# Fitting a minibinder to caffeoyl-CoA O-methyltransferase

The surface our binder covers on caffeoyl-CoA O-methyltransferase is formed mainly by two helices and a neighboring loop. Leucines and glycines lie along the helices among charged side chains, while the loop is rich in aspartate and lysine. A 64-residue minibinder lays two helices of its own across this patch.

Target sequence: MKDNSIPLYTSPQLGQKVTDYAEQHSTPLPKHISDYHADISANREDSYYMSSVFQSQYNTFLAKSIRATRVLEIGVYVGFSALVWADAVGPSGLVTGLEFEPEYAELSKKAFAANGVDNVEIIVGPASESLPKLNPTEPYDLVFIDADKTGYPGYLKQLLELSEPGNSNRILRPGALIVSDNVLRRGLVADDKALGDDELKGDQLKNVLAVRQFNDLALQSPRLETFLLPLWDGVNVSRLLD

Starting binder: MKTRDEIIKDFERALQAADDDRDARVAAGVSPGEAMKVYQERTRKANRDFDRAFKELEEYNRRR

Folding the sequences together gives this model.
Amino acid sequence: MKDNSIPLYTSPQLGQKVTDYAEQHSTPLPKHISDYHADISANREDSYYMSSVFQSQYNTFLAKSIRATRVLEIGVYVGFSALVWADAVGPSGLVTGLEFEPEYAELSKKAFAANGVDNVEIIVGPASESLPKLNPTEPYDLVFIDADKTGYPGYLKQLLELSEPGNSNRILRPGALIVSDNVLRRGLVADDKALGDDELKGDQLKNVLAVRQFNDLALQSPRLETFLLPLWDGVNVSRLLD
Amino acid sequence: MKTRDEIIKDFERALQAADDDRDARVAAGVSPGEAMKVYQERTRKANRDFDRAFKELEEYNRRR
């Protein structure tokens, strides 16, 4: 049995080689999606909001392994992850994106049109206001949370409440996944003093504390079965049991 | 003036209290929408209180 107190790899350089090897041995994203990621990365200073290509290969695998046909995304940005979900659910599936910024929503719609993607809809506005208005004809199989970090606990509470057993308009089906991105905040969720008190700014600290509460709520909920994947910036994968 | 640890503890307690209050209201039969509005108001207040306290701490530390 391996001792978990020892670092997984003996150097950052070896860790990078392992990551590259794993990405190269995962089913690649369709070319138009990886090309879009490269385009945004080369041309936007805020491109650090995007998930990596490697994480998106995992997201596709996860969605397909549960045969997801309807995905809800909280936080769309410029639509890279929405393209990933749209591919994963297939042309007969649906992706619904909740995006606060109208400008991001417009960029995303242009990207969908340019790539021939017509199964993504975007609702502009605060996700906390959009969620109770969704009233879908069929529940979603997976929700991806990648938005304002201080909103994560509230989004979880709303998702669970709007998915109560017996609710004919429930937004998440029994067995649906709640997949939440950036839940380790470069490890600071586990140790908010790892960089020293002077290095962590107030806004960053609020993000760390809110995500910590989110992880606690997800684990403590009797309606969820949860695994926190310590890859990338942390992925909380929760399965709705009822 | 609060210390950094006190600011963190107060914020975490305020968020937990907002969560507990929402759960109690729903259990008592308050509509989920009304309970959520109260939860959001309380979490917004917790955020403002954090920002104020942290700004005061930063100003204090600059003067020292």
């Amino acid at each position: 049995m391996k001792d978990n107190s020892i670092p997984l790899y003996t150097s950052p350089q070896l860790g990078q080689k392992v990551t590259d090897y794993a990405e190269q041995h995962s089913t690649p994203l369709p070319k138009h999606i990886s090309d879009y990621h490269a385009d945004i990365s080369a041309n936007r200073e805020d491109s650090y909001y995007m998930s990596s290509v490697f994480q998106s290969q995992y997201n596709t695998f996860l969605a397909k392994s549960i045969r997801a046909t309807r995905v809800l995304e909280i936080g769309v940005y410029v639509g890279f992850s929405a393209l990933v979900w749209a591919d994963a659910v297939g042309p007969s599936g649906l992706v619904t994106g909740l995006e606060f910024e109208p400008e991001y929503a417009e960029l995303s719609k242009k990207a969908f049109a340019a790539n021939g993607v017509d199964n993504v809809e975007i609702i502009v506005g605060p996700a906390s206001e959009s969620l109770p208005k969704l009233n879908p004809t069929e529940p979603y199989d997976l929700v991806f949370i990648d938005a304002d970090k201080t909103g994560y606990p509230g989004y979880l509470k709303q998702l669970l409440e709007l998915s109560e057993p017996g609710n004919s308009n429930r937004i998440l089906r029994p067995g649906a996944l709640i997949v939440s991105d950036n839940v380790l905040r470069r490890g600071l969720v586990a140790d908010d003093k790892a960089l020293g008190d002077d290095e962590l700014k107030g806004d960053q600290l609020k993000n760390v504390l809110a995500v910590r509460q989110f992880n606690d709520l997800a684990l403590q909920s009797p309606r969820l079965e949860t695994f926190l994947l310590p890859l990338w910036d942390g992925v909380n994968v929760s399965r709705l049991l009822d | 003036m609060k210390t950094r640890d006190e600011i963190i503890k107060d914020f975490e307690r305020a968020l937990q209290a907002a969560d507990d209050d929402r759960d109690a209201r729903v259990a008592a039969g308050v509509s989920p929408g009304e309970a959520m509005k109260v939860y959001q108001e309380r979490t917004r207040k917790a955020n403002r209180d954090f920002d104020r306290a942290f700004k005061e701490l930063e100003e204090y530390n600059r003067r020292r």

Every structure and outcome here is computed, and none is measured. Each mutant is made from the running best, initially the starting binder, and compared with it. Mutations are always in the binder, and residues numbered above 64 belong to the target.

## 1. F54L

Q: F54, on binder helix 2, rests against the target's G202. Should F54L go into the affinity-maturation round?

A: No; it is predicted to undermine binding. No reliable pose emerges. Glycine leaves its backbone exposed, and a flat ring may cover that surface better than branched leucine.

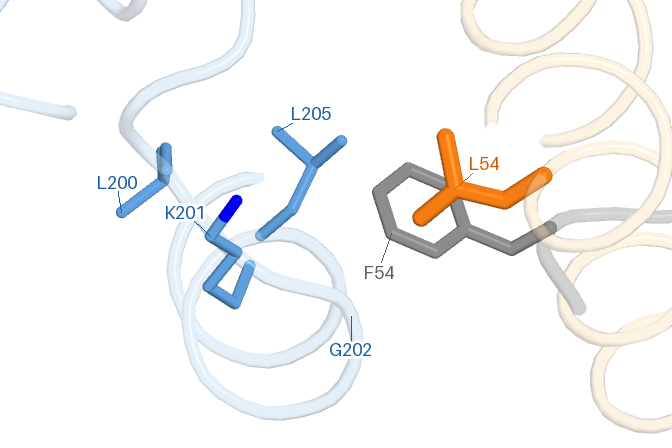
F54L, with the old side chain in gray, the new one in orange, and target residues L200, K201, G202 and L205 in blue. Throughout, dashed lines are the polar contacts of just the one model drawn; the text follows the consensus of the predictions, so the two can differ.

## 2. R4G

Q: R4, on helix 1, lies against the target loop, forming a salt bridge with D197 and a hydrogen bond to the backbone of D192. Is R4G predicted to bind more strongly?

A: No, it is expected to bind more weakly, and its placement is uncertain. Glycine has no side chain to reach the acidic loop, and it may also loosen the helix.

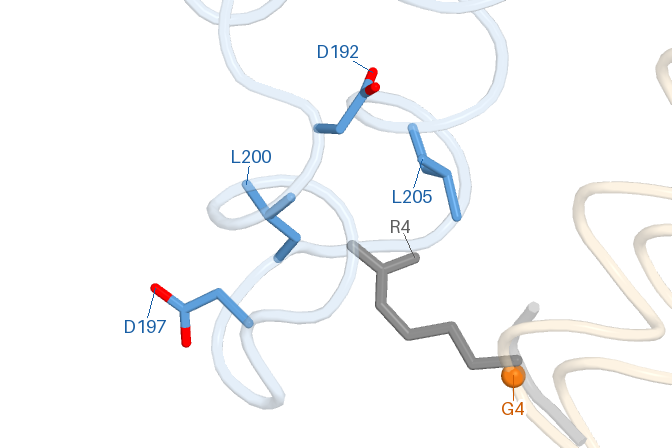
R4G beside target residues D192, D197, L200 and L205.

## 3. I8F

Q: I8, on helix 1, nestles against the target's L205 and L209. Does I8F show enhanced affinity over the running best?

A: No, predicted affinity is diminished. Without a dependable pose, we can only infer that the ring is too bulky for a space that suits isoleucine.

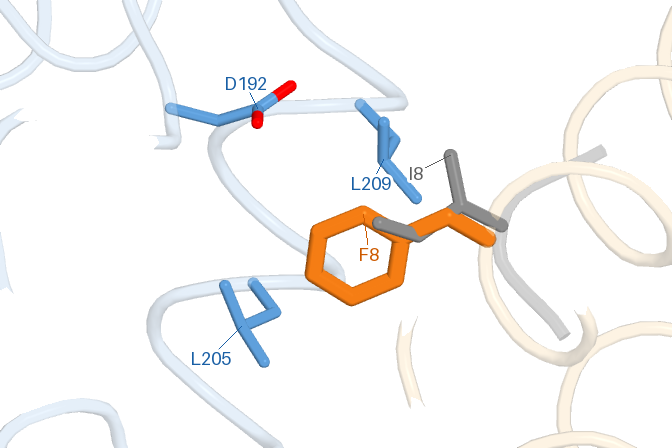
I8F with target residues D192, L205 and L209.

## 4. F54M

Q: Return to the ring of F54, lying over the target's G202. If the binder carried F54M, would its binding get stronger?

A: No, it is predicted to weaken instead, with no trustworthy arrangement of the complex. Methionine and leucine are both hydrophobic, so greasiness alone seems insufficient here.

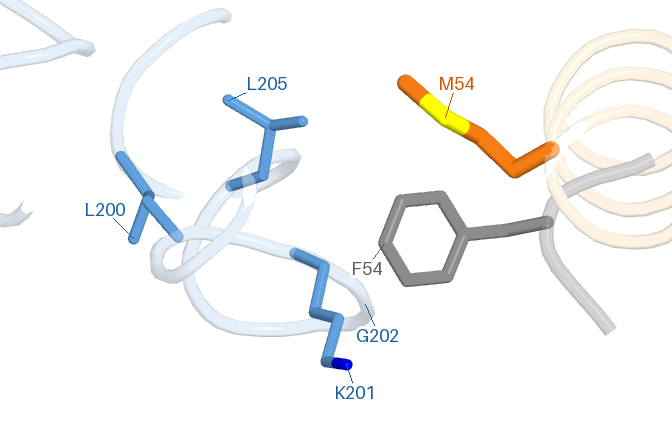
F54M near target residues L200, K201, G202 and L205.

## 5. D51H

Q: D51, on helix 2, forms a salt bridge with the target's K206 but also sits near the like-charged D203. Should D51H go into the affinity-maturation round?

A: No; it is predicted to undermine binding severely. The mutant cannot be placed with confidence. Losing the attraction to K206 probably costs more than easing the repulsion from D203 returns.

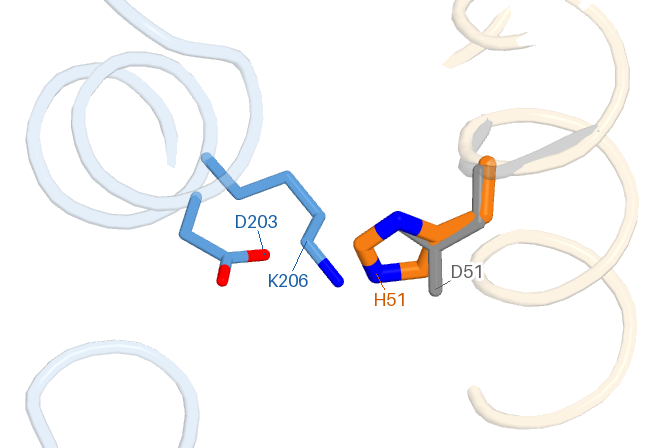
D51H laid onto the earlier design's pose, with target residues D203 and K206.

## 6. F50Y

Q: F50, on helix 2, presses against the target's G202, L205 and K206. Is the F50Y mutant predicted to bind more strongly?

A: No, it appears comparable in the prediction, so F50 stays. Tyrosine keeps the packing against G202 and K206 and adds a hydrogen bond to the G202 backbone, but gives up L205. The gain and loss may cancel.

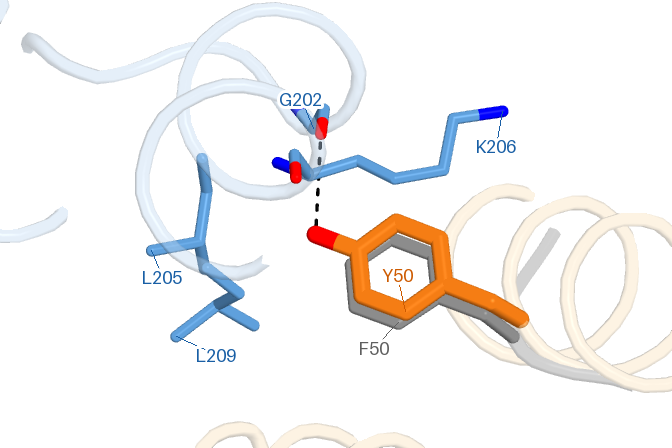
F50Y among target residues G202, L205, K206 and L209.

## 7. M36N

Q: M36, on helix 2, leans on the target's Q158. Does M36N show enhanced affinity over the running best?

A: No, computed affinity is comparable, and we keep M36. Asparagine only grazes the target's S128 and Q158. Elsewhere, binder R4 gains a hydrogen bond to the L200 backbone, while binder P32 loses contact with E161. Methionine's packing seems to contribute little that cannot be offset.

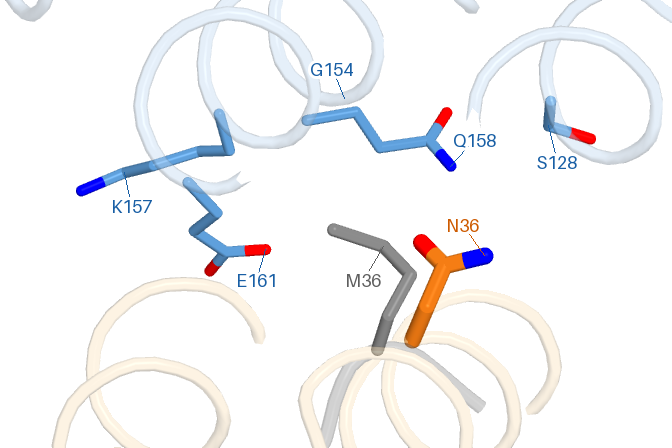
M36N with target residues S128, G154, Q158 and E161.

## 8. D51Y

Q: Consider D51 again, paired with the target's K206 and close to D203. If the binder carried D51Y, would its binding get stronger?

A: No, modelled binding would weaken sharply, and no convincing pose is found. Histidine and tyrosine both replace a small acid with a ring, so lost charge, added bulk or both could be responsible.

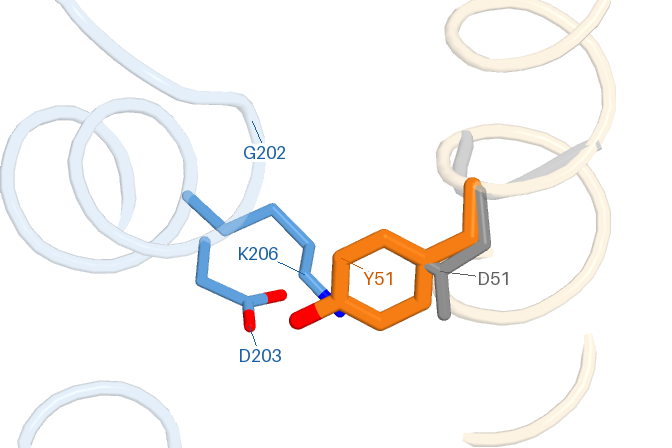
D51Y superimposed on the earlier design's pose, beside target residues G202, D203 and K206.

## 9. D19K

Q: D19, on helix 1, lies against the target's K157 and forms a salt bridge with it. Should D19K go into the affinity-maturation round?

A: No; predicted binding suffers badly, and the pose is unresolved. A long, positive side chain next to K157 plausibly brings both repulsion and crowding.

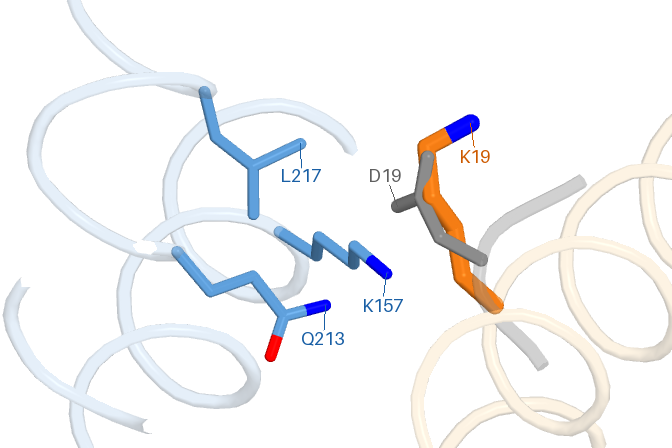
D19K near target residues K157, Q213 and L217.

## 10. R4D

Q: R4 reaches the target's D197 and the backbone of D192. Is R4D predicted to bind more strongly?

A: No, it is expected to bind far more weakly. There is no secure pose to inspect, but aspartate would bring negative charge to a loop whose own aspartates should repel it.

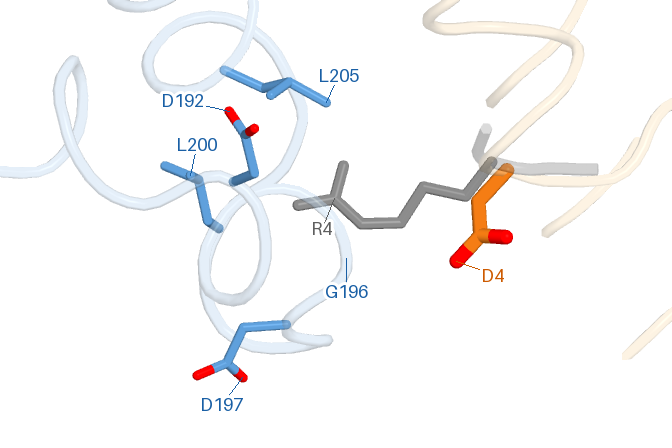
R4D beside target residues D192, G196, D197 and L200.

## 11. F50T

Q: The ring of F50 spans the target's G202, L205 and K206. Does F50T show enhanced affinity over the running best?

A: No, predicted affinity is greatly diminished, and the binder's position is in doubt. Small, polar threonine probably cannot cover this patch. Since tyrosine is tolerated, a large ring seems to be what matters.

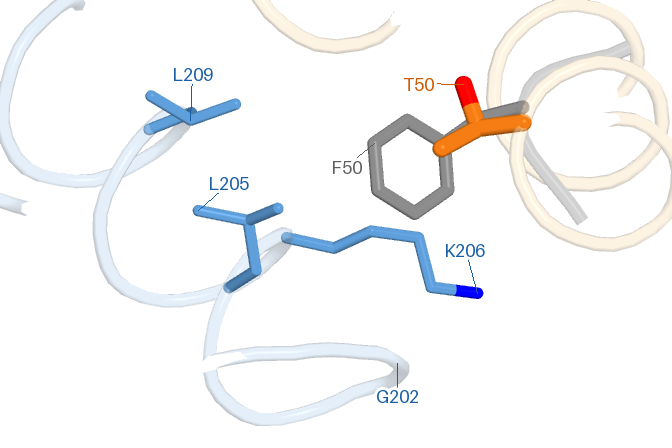
F50T with target residues G202, L205, K206 and L209.

## 12. D19E

Q: D19 pairs with the target's K157, and glutamate offers the same charge on a side chain one carbon longer. If the binder carried D19E, would its binding get stronger?

A: No, it is predicted to weaken, leaving no reliable picture of the contacts. Negative charge is evidently not enough. Like lysine, glutamate may be too long and flexible for this spot.

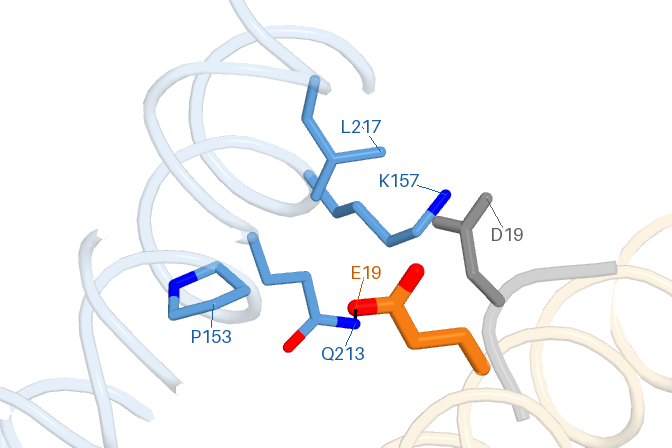
D19E among target residues P153, K157, Q213 and L217.

## 13. E12K

Q: E12, on helix 1, touches the target's L209 and forms a salt bridge with R212. Should E12K go into the affinity-maturation round?

A: No; in the computation it seems to undermine binding. The pose is uncertain, but the likely cause is that attraction to R212 turns into repulsion.

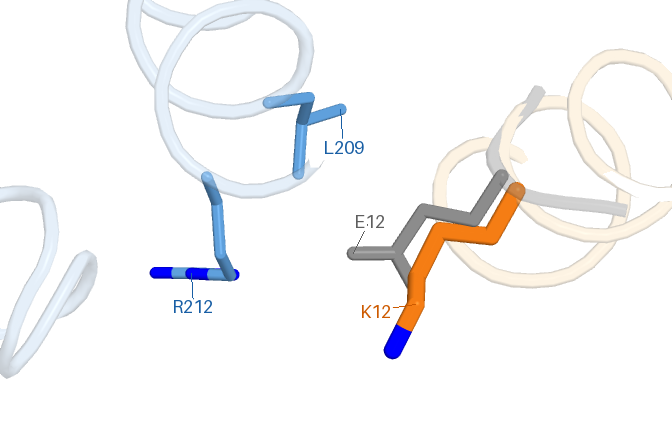
E12K beside target residues L209 and R212.

## 14. F54Y

Q: F54 covers the target's G202, and tyrosine adds a hydroxyl to its ring. Is F54Y predicted to bind more strongly?

A: Yes, it is expected to bind more strongly, and it becomes the running best. Y54 retains G202, also packs against L205, and hydrogen-bonds to the backbone of L200 in the target loop. Taken with leucine and methionine, this suggests that the ring supplies the fit and the hydroxyl adds an anchor.

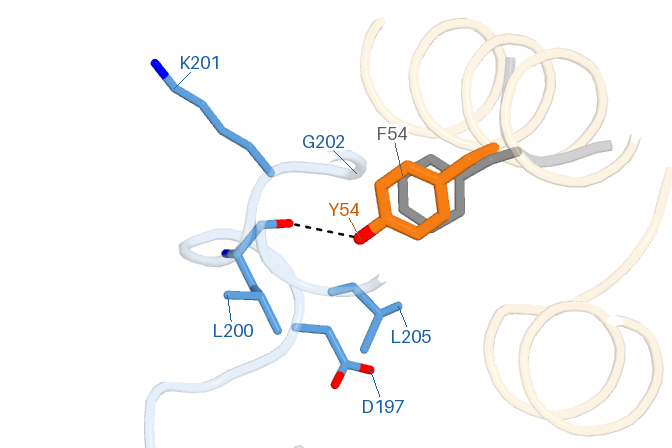
F54Y with target residues L200, K201, G202 and L205.

## 15. R4F

Q: In the running best, R4 forms salt bridges with the target's D192 and D197 and hydrogen-bonds to the D192 backbone, though it sits near the positive K193. Does R4F show enhanced affinity?

A: No, computed affinity is much diminished, so R4 stays. Phenylalanine settles against the target's L195, G196 and L205, but arginine's polar contacts disappear, as does the salt bridge from binder D5 to K193. Hydrophobic packing apparently cannot replace charge pairing at this loop.

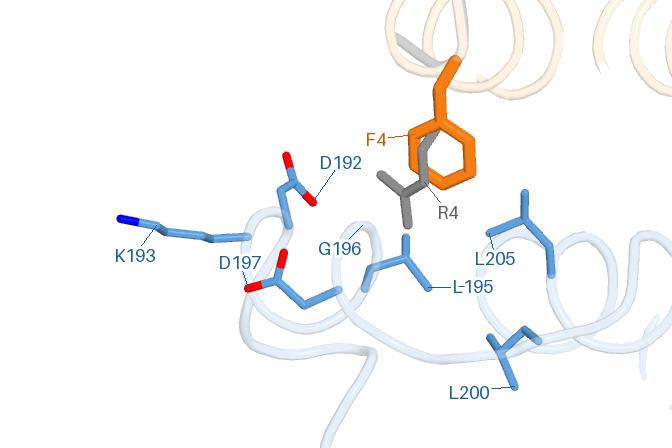
R4F near target residues D192, K193, L195, G196, D197 and L205.

## 16. R22F

Q: R22, on helix 1, forms a salt bridge with the target's E161 while lying against the like-charged K157. If the binder carried R22F, would its binding get stronger?

A: Yes, it is predicted to get stronger, and R22F joins F54Y in the running best. F22 gives up the salt bridge but still rests on K157. The ring probably suits the hydrocarbon stem of that lysine while removing the repulsion.

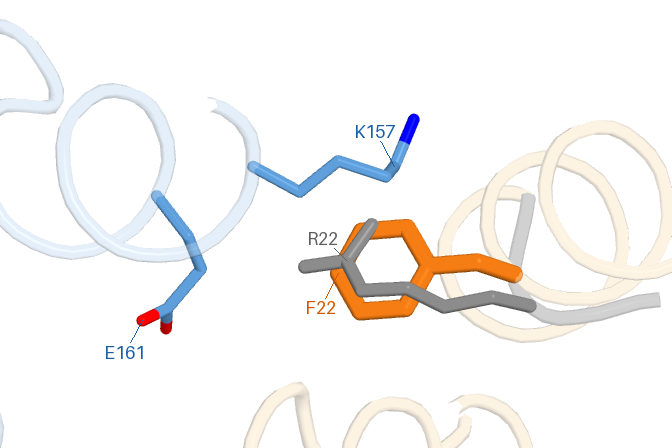
R22F beside target residues K157 and E161.

## 17. D19I

Q: D19 now touches the target's L217 as well as K157, with which it still forms a salt bridge. Should D19I go into the affinity-maturation round?

A: Yes; it is predicted to boost binding, and we carry it forward. I19 loses the salt bridge but stays against K157 and L217. A compact hydrophobic side chain may match the leucine and the lysine stem better than any of the charged residues tried. Isoleucine is tested only alongside F22 and Y54, however, so its benefit could depend on them.

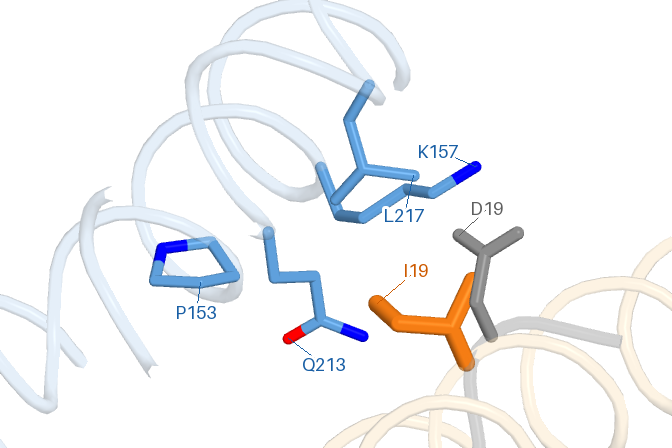
D19I with target residues P153, K157, Q213 and L217.

## What this target wants

The best design overall carries D19I/R22F/F54Y. Its predicted binding is far better than that of the starting binder, and its interface is modelled with confidence.

Final binder: MKTRDEIIKDFERALQAAIDDFDARVAAGVSPGEAMKVYQERTRKANRDFDRAYKELEEYNRRR

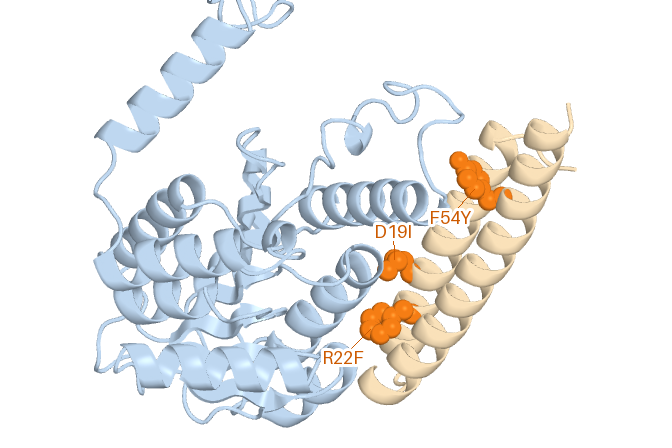
The whole final complex, with the target in pale blue, the binder in pale orange and the D19I/R22F/F54Y side chains as orange spheres.

Around the target's G202 and L205, the predictions favor aromatic rings on the binder: phenylalanine or tyrosine at 50, and tyrosine at 54, where it reaches the L200 backbone. Against L205 and L209, they prefer isoleucine to phenylalanine at 8. Beside the target's K157, they favor hydrophobic packing from I19 and F22, while binder D23 keeps a salt bridge to that lysine. Position 36 seems more forgiving.

They also favor keeping binder R4 against the target's D192 and D197, E12 against R212, and D51 against K206. The changes they discourage are removing arginine at 4, reversing the charge at 12, placing histidine or tyrosine at 51, taking the ring away from 50 or 54, and putting a long, charged side chain at 19.